Side-chain replacements in a minibinder for the exodeoxyribonuclease 7 small subunit

The target is the small subunit of exodeoxyribonuclease 7 from Pseudomonadota.

Target sequence: MTRRKNAAQFEEAMAELEKLVEQMERGDITLEESLKFFERGVGLTRTCQQALQDAEQKVQILLEKNGQQTLEPFTDE

Starting binder sequence: SNVPAAAMAGLPQPEKIIVSAQRGELTPPEAAFIISALGTLRKNWSVNRKIRRVLKELAKLEAEGEKADVKAILEVRRKIREYKREMRDAL

The predicted pose of the binder on its target:
């Protein structure tokens, strides 16, 4: 069963990353807190990478719908 | 030395962290880590904003379907490939 990453997950990740950056920019956090924020922010990157991979696949489908032949085979990544 | 809260709000973000270290609120190693981590997260944020824009462009082209401008579709593909490279470099 295909599970699609959606724009809502990406937008939620973007909003959370922005909040984490703002929290770190205050300059009054502990080292432990900054490590937790950093780890969380890096983790959100996976959601964004998946969105890019999904978008690349959608572009290939759209090109095919518009009569364009792809010269590149589809890849998993 | 005493820096008022209003003056802190006006400083660029790296300077706020340096001032906190000068006040003894952070050790120098702690300040260095936070500055480096913030820089990394800001770079990731910058790339992700570009990704947000290209995903919106793609959604518009998808809505147009067979009427979508092929030149615009190819430009979106180019951006996606560029941003994949940028994201690898930011990590």
């Amino acid at each position: 069963m295909t599970r699609r990453k959606n724009a809502a997950q990406f937008e939620e990740a973007m909003a959370e990353l922005e909040k984490l950056v703002e929290q770190m920019e205050r300059g009054d956090i502990t080292l432990e807190e900054s490590l937790k924020f950093f780890e969380r922010g890096v983790g959100l990157t996976r959601t964004c990478q998946q969105a890019l991979q999904d978008a690349e696949q959608k572009v290939q489908i759209l090109l095919e719908k518009n009569g364009q032949q792809t010269l590149e085979p589809f890849t998993d990544e | 030395s005493n820096v008022p809260a209003a003056a802190m709000a006006g400083l660029p973000q790296p300077e706020k962290i340096i001032v906190s270290a000068q006040r003894g609120e952070l050790t120098p190693p702690e300040a260095a880590f936070i500055i480096s981590a913030l820089g990394t997260l800001r770079k990731n944020w910058s790339v992700n904003r570009k990704i947000r824009r290209v995903l919106k462009e793609l959604a518009k082209l998808e809505a147009e379907g067979e009427k979508a401008d092929v030149k615009a579709i190819l430009e979106v593909r180019r951006k996606i490939r560029e941003y994949k490279r940028e994201m690898r470099d930011a990590l």

All structures and binding effects described here are predicted by a model, and none is an experimental measurement.

The first mutant carries K56→M in the binder's third helix. Per the model, this replacement probably leaves recognition of the target intact. The lysine only grazes target E11 and the methionine finds no steady partner, so there appears to be little to lose. The starting sequence remains the best design so far.

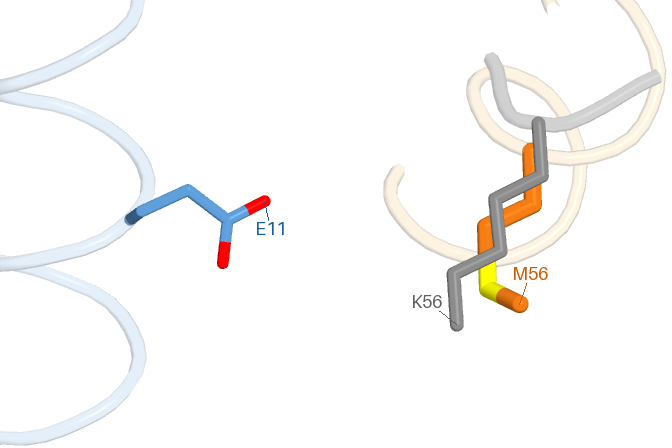
K56→M near target E11, with the old side chain in gray, the new one in orange and the target in blue. Throughout, dashed lines are the polar contacts of just the one model drawn; some don't hold up in repeat predictions, and the text doesn't count them.

On this prediction, Q13→N in the second helix would make binding no different. Glutamine rests against target E25, which the shorter asparagine hardly reaches. That contact seems to contribute little, and Q13 stays.

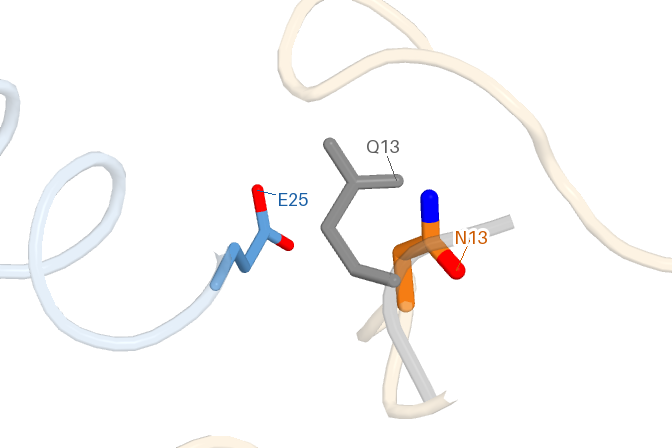
Q13→N beside target E25.

After W45→F in the third helix, the predicted affinity is about the same. Tryptophan lies against target L17 and E18, and phenylalanine keeps both while also meeting M14. The smaller aromatic ring apparently serves equally well, but it is not carried forward.

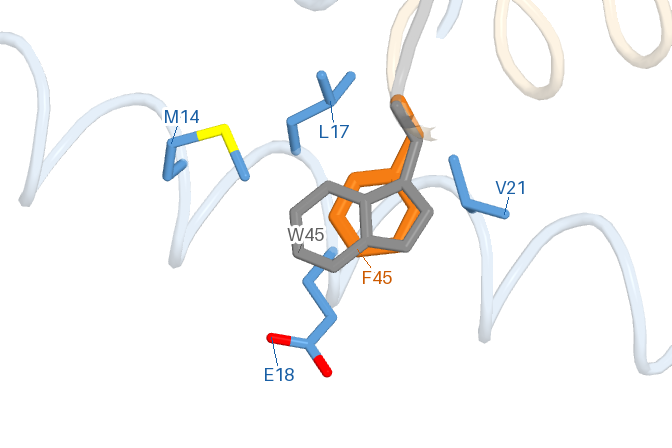
W45→F with target M14, L17, E18 and V21.

With R77→Y in place in the fourth helix, modelled binding stays level. Arginine lies across target V59 and L63, whereas tyrosine covers E56 and V59, and binder L41 gains a contact with target L17. This looks like an even exchange of surfaces, and R77 is retained.

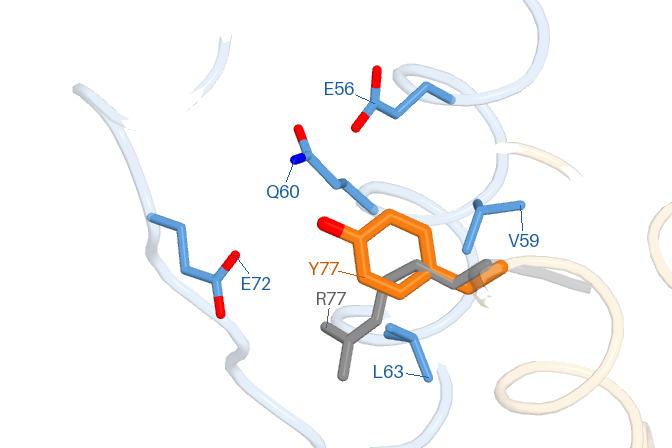
R77→Y with target E56, V59, Q60, L63 and E72.

Per the model, L41→F in the third helix probably impairs recognition of the target. Leucine sits against target F38 and G41. Phenylalanine keeps G41 but leaves F38 for L17, L20, V21 and M24. Meanwhile binder T40 loses target F38, and binder Q13 and L38 lose target E25. The rigid ring may fit its hydrophobic surroundings only by unsettling its neighbours, so touching more residues need not mean a better fit. Leucine stays.

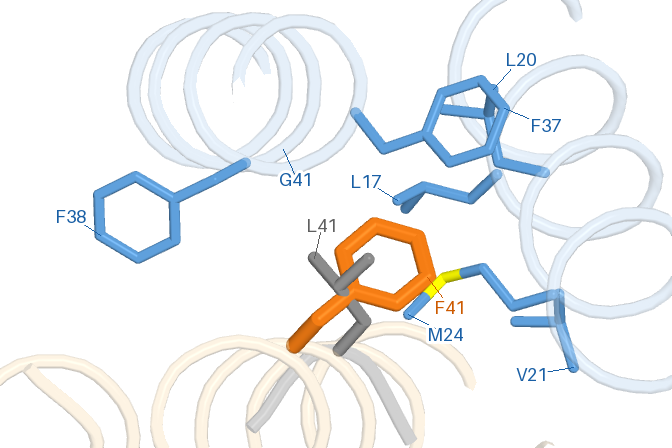
L41→F among target L17, L20, V21, M24, F37, F38 and G41.

The next mutant has N48→A in the third helix, which on this prediction would make binding stronger. Asparagine touches target M14 and C48, and alanine keeps only M14. However, binder I51 now reaches target C48 and binder L41 reaches target M24. A polar amide is costly to bury among nonpolar groups, and alanine also favors a helix, so either effect could explain the gain. Binder V70 loses target Q68, and binder Q13 and L38 again lose target E25, which suggests that the E25 losses alone do not explain the result for L41→F. This mutant becomes the best design so far.

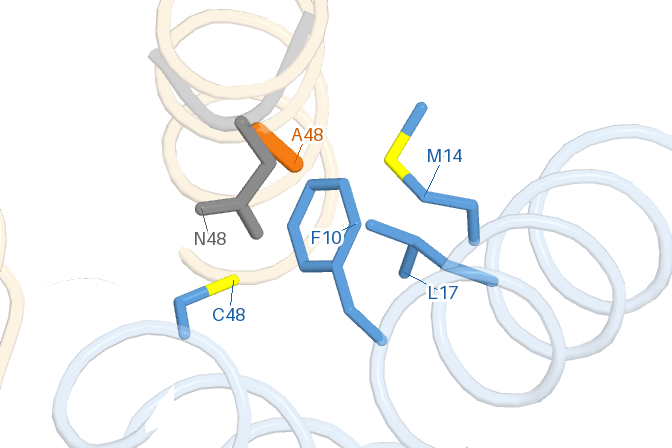
N48→A with target F10, M14, L17 and C48.

After W45→R is added to that design, the computed affinity is higher. Here tryptophan contacts target M14, L17 and E18. Arginine runs along L17, E18 and V21 and forms a salt bridge with target E25. Binder Q13 and L38 regain E25, and Q13 hydrogen-bonds to the backbone of target M24. Binder L41 loses M24, and binder N44 loses a hydrogen bond to target T45. Since phenylalanine makes no difference in the starting design, the likely advantage is arginine's pairing of a nonpolar stem with a positive tip, suited to a hydrophobic patch edged by glutamates. The best design so far now carries A48 and R45.

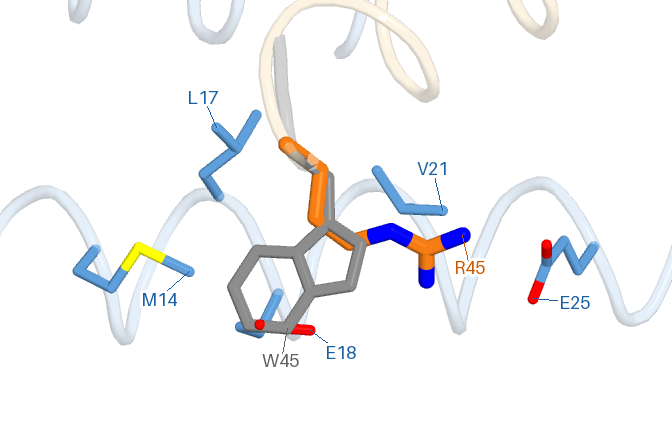
W45→R with target M14, L17, E18, V21 and E25.

With K67→E in the loop between the third and fourth helices, predicted binding holds steady. Either side chain merely brushes target N66, which is consistent with indifference to the reversed charge. Binder N44 gains a contact with target T45 to no evident benefit, and K67 is kept.

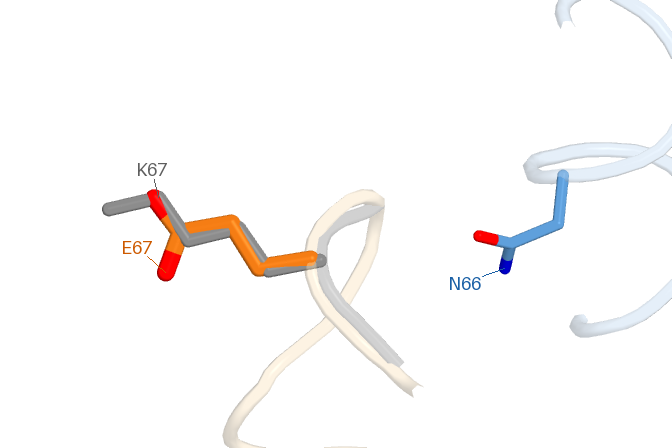
K67→E beside target N66.

According to the model, V70→L in the fourth helix probably leaves recognition unchanged. Valine touches target N66 and Q68, while leucine touches only Q68. Extra hydrophobic bulk seems to offer nothing beside these polar residues, and the replacement is set aside.

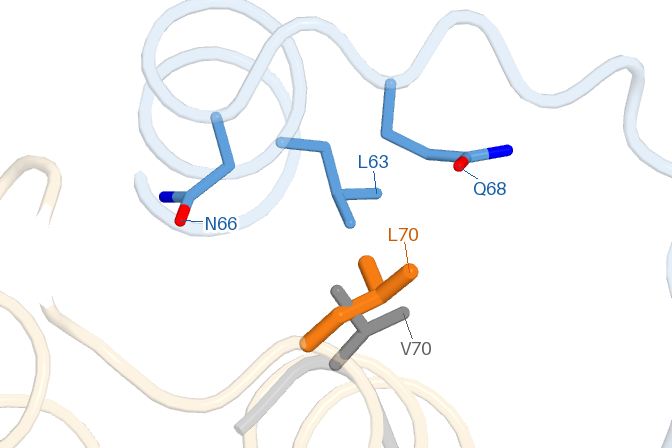
V70→L with target L63, N66 and Q68.

As predicted here, R81→Y in the fourth helix would make binding neither stronger nor weaker. Arginine forms a salt bridge with target E56. Tyrosine hydrogen-bonds to that glutamate and lays its ring against both it and target F74, while binder R77 loses target L63 and binder M87 loses target Q49. The gains and losses may cancel, and R81 stays.

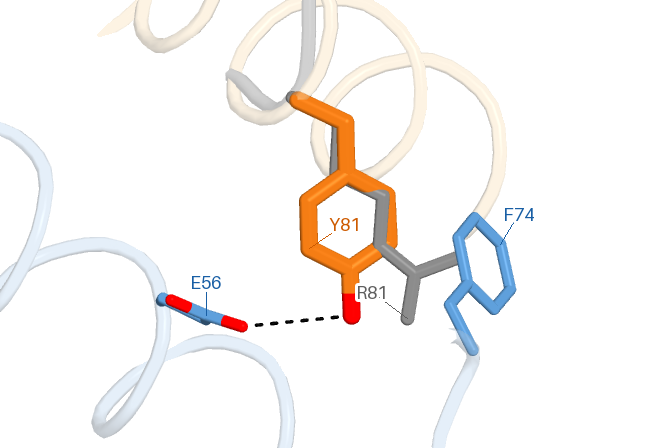
R81→Y with target E56 and F74.

After E62→F, late in the third helix, the expected affinity is much the same. Glutamate rests on target K58, and phenylalanine extends that contact to I61 and L62. Elsewhere binder R52 loses target M14 and binder M87 loses target Q49, perhaps offsetting the added nonpolar contact. The replacement is not kept.

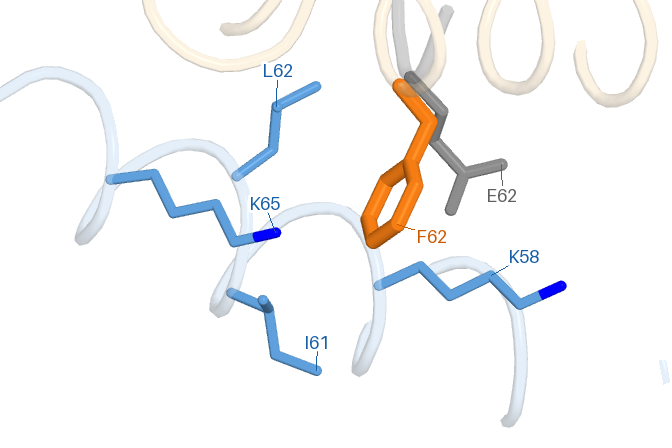
E62→F with target K58, I61, L62 and K65.

With N44→I in place in the third helix, modelled binding rises. Asparagine only skims target L17, G41, V42 and T45. Isoleucine settles against L17, V42 and T45, and the neighbouring binder R45 gains a salt bridge with target E18. A branched hydrocarbon plausibly fills this largely nonpolar space better than an amide, in keeping with the result at position 48, one helical turn away. I44 joins R45 and A48 in the best design so far.

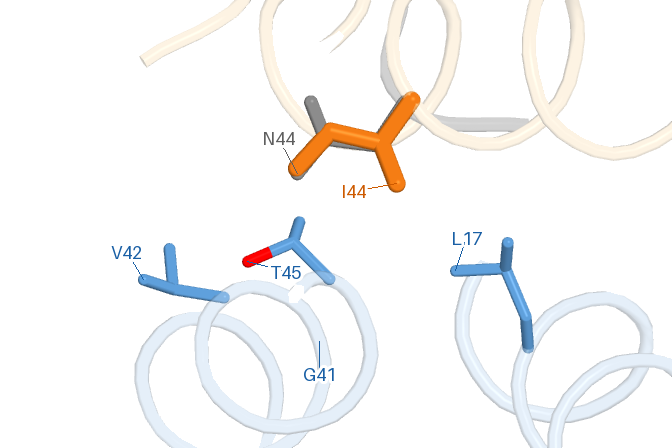
N44→I with target L17, G41, V42 and T45.

Per the model, A37→L in the third helix probably preserves recognition of the target. Both side chains contact target F38, so the larger one finds no new partner. Binder S20 gains a hydrogen bond to the backbone of target G27, but binder Q13 loses its bond to target M24 and binder F33 loses target F38. The contacts seem merely redistributed, and alanine stays.

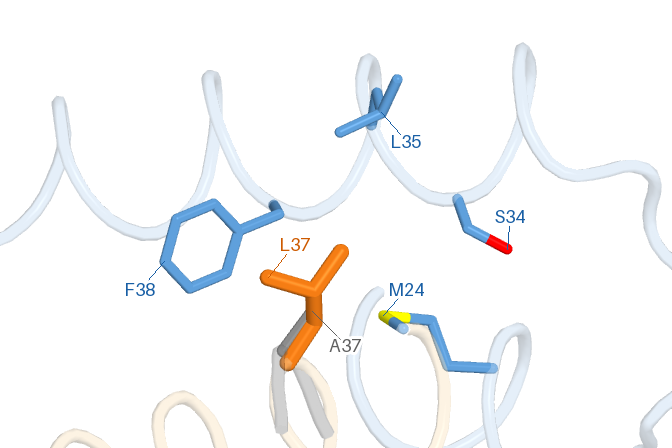
A37→L with target M24, S34, L35 and F38.

On this prediction, Q13→A in the second helix would leave binding as it is. Alanine still touches target E25 but lacks glutamine's hydrogen bond to the backbone of target M24, and binder L38 loses E25. These interactions appear dispensable, although removing them brings no advantage and Q13 is retained.

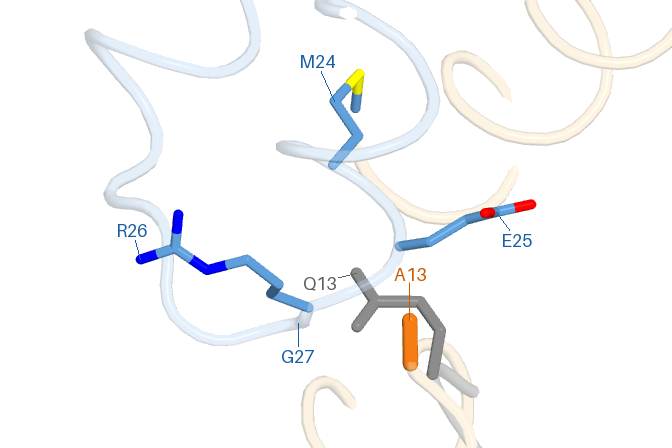
Q13→A with target M24, E25, R26 and G27.

After R81→K in the fourth helix, the computed affinity is essentially unchanged. Lysine keeps the positive charge, but the salt bridge with target E56 fades to a glancing contact, and binder V70 loses target Q68. Together with the tyrosine mutant, this suggests that the bridge is not essential. Arginine stays.

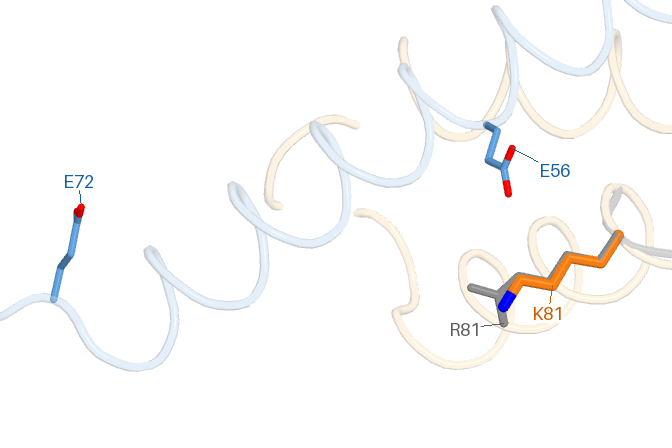
R81→K with target E56 and E72.

With Q13→S in place, predicted binding stays level. Like glutamine, serine touches target E25 and hydrogen-bonds to the backbone of target M24. It adds a bond to the backbone of E25, while binder V70 loses target Q68. Hydrogen bonds here may do little more than replace bonds to water, which would fit the similar results for asparagine and alanine. The replacement is not adopted.

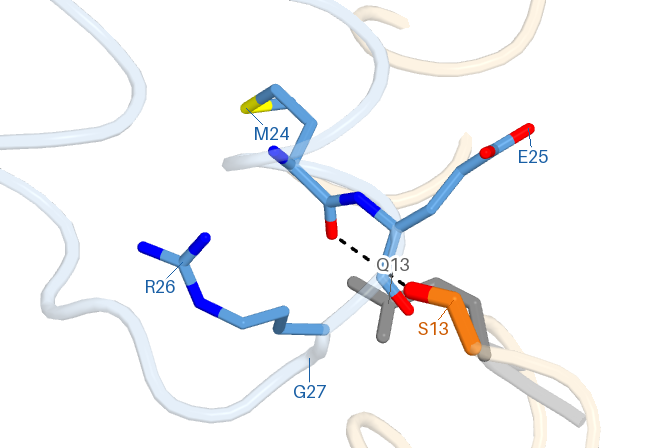
Q13→S with target M24, E25, R26 and G27.

The best design overall combines N44→I, W45→R and N48→A. It is predicted to bind far better than the starting design, and its interface is modelled with confidence.

Final binder sequence: SNVPAAAMAGLPQPEKIIVSAQRGELTPPEAAFIISALGTLRKIRSVARKIRRVLKELAKLEAEGEKADVKAILEVRRKIREYKREMRDAL

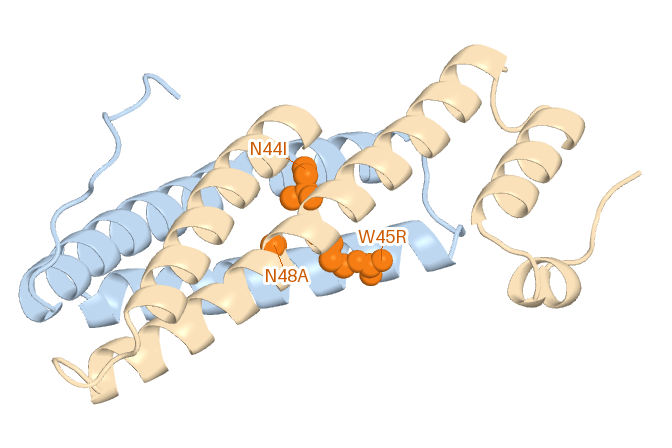
The final complex, with the target in pale blue, the binder in pale orange and the side chains that differ from the start as orange spheres.

For this target, the predictions favor a long, mostly nonpolar face built from the binder's third and fourth helices. In the third, F33, A37 and L41 gather around target F38, while I51 and L55 meet target F10. In the fourth, I73, L74, I80 and M87 follow the target from T45 to L63. Binder R42, R49 and K84 add salt bridges to target E25, E18 and E56, respectively. Most of these positions are not varied, so their importance is inferred from the modelled structure alone.

The clearest preferences lie in the middle of the third helix. The predictions favor a branched hydrophobic residue at 44, against target L17, V42 and T45; a long, positive side chain at 45, within reach of target E18 and E25; and a small nonpolar residue at 48, against target M14. They argue against asparagine at 44 or 48 and against enlarging leucine to phenylalanine at 41. Binder positions 13, 37, 56, 62, 67, 70, 77 and 81 tolerate the replacements tried, but added bulk or hydrogen bonds there bring no predicted gain.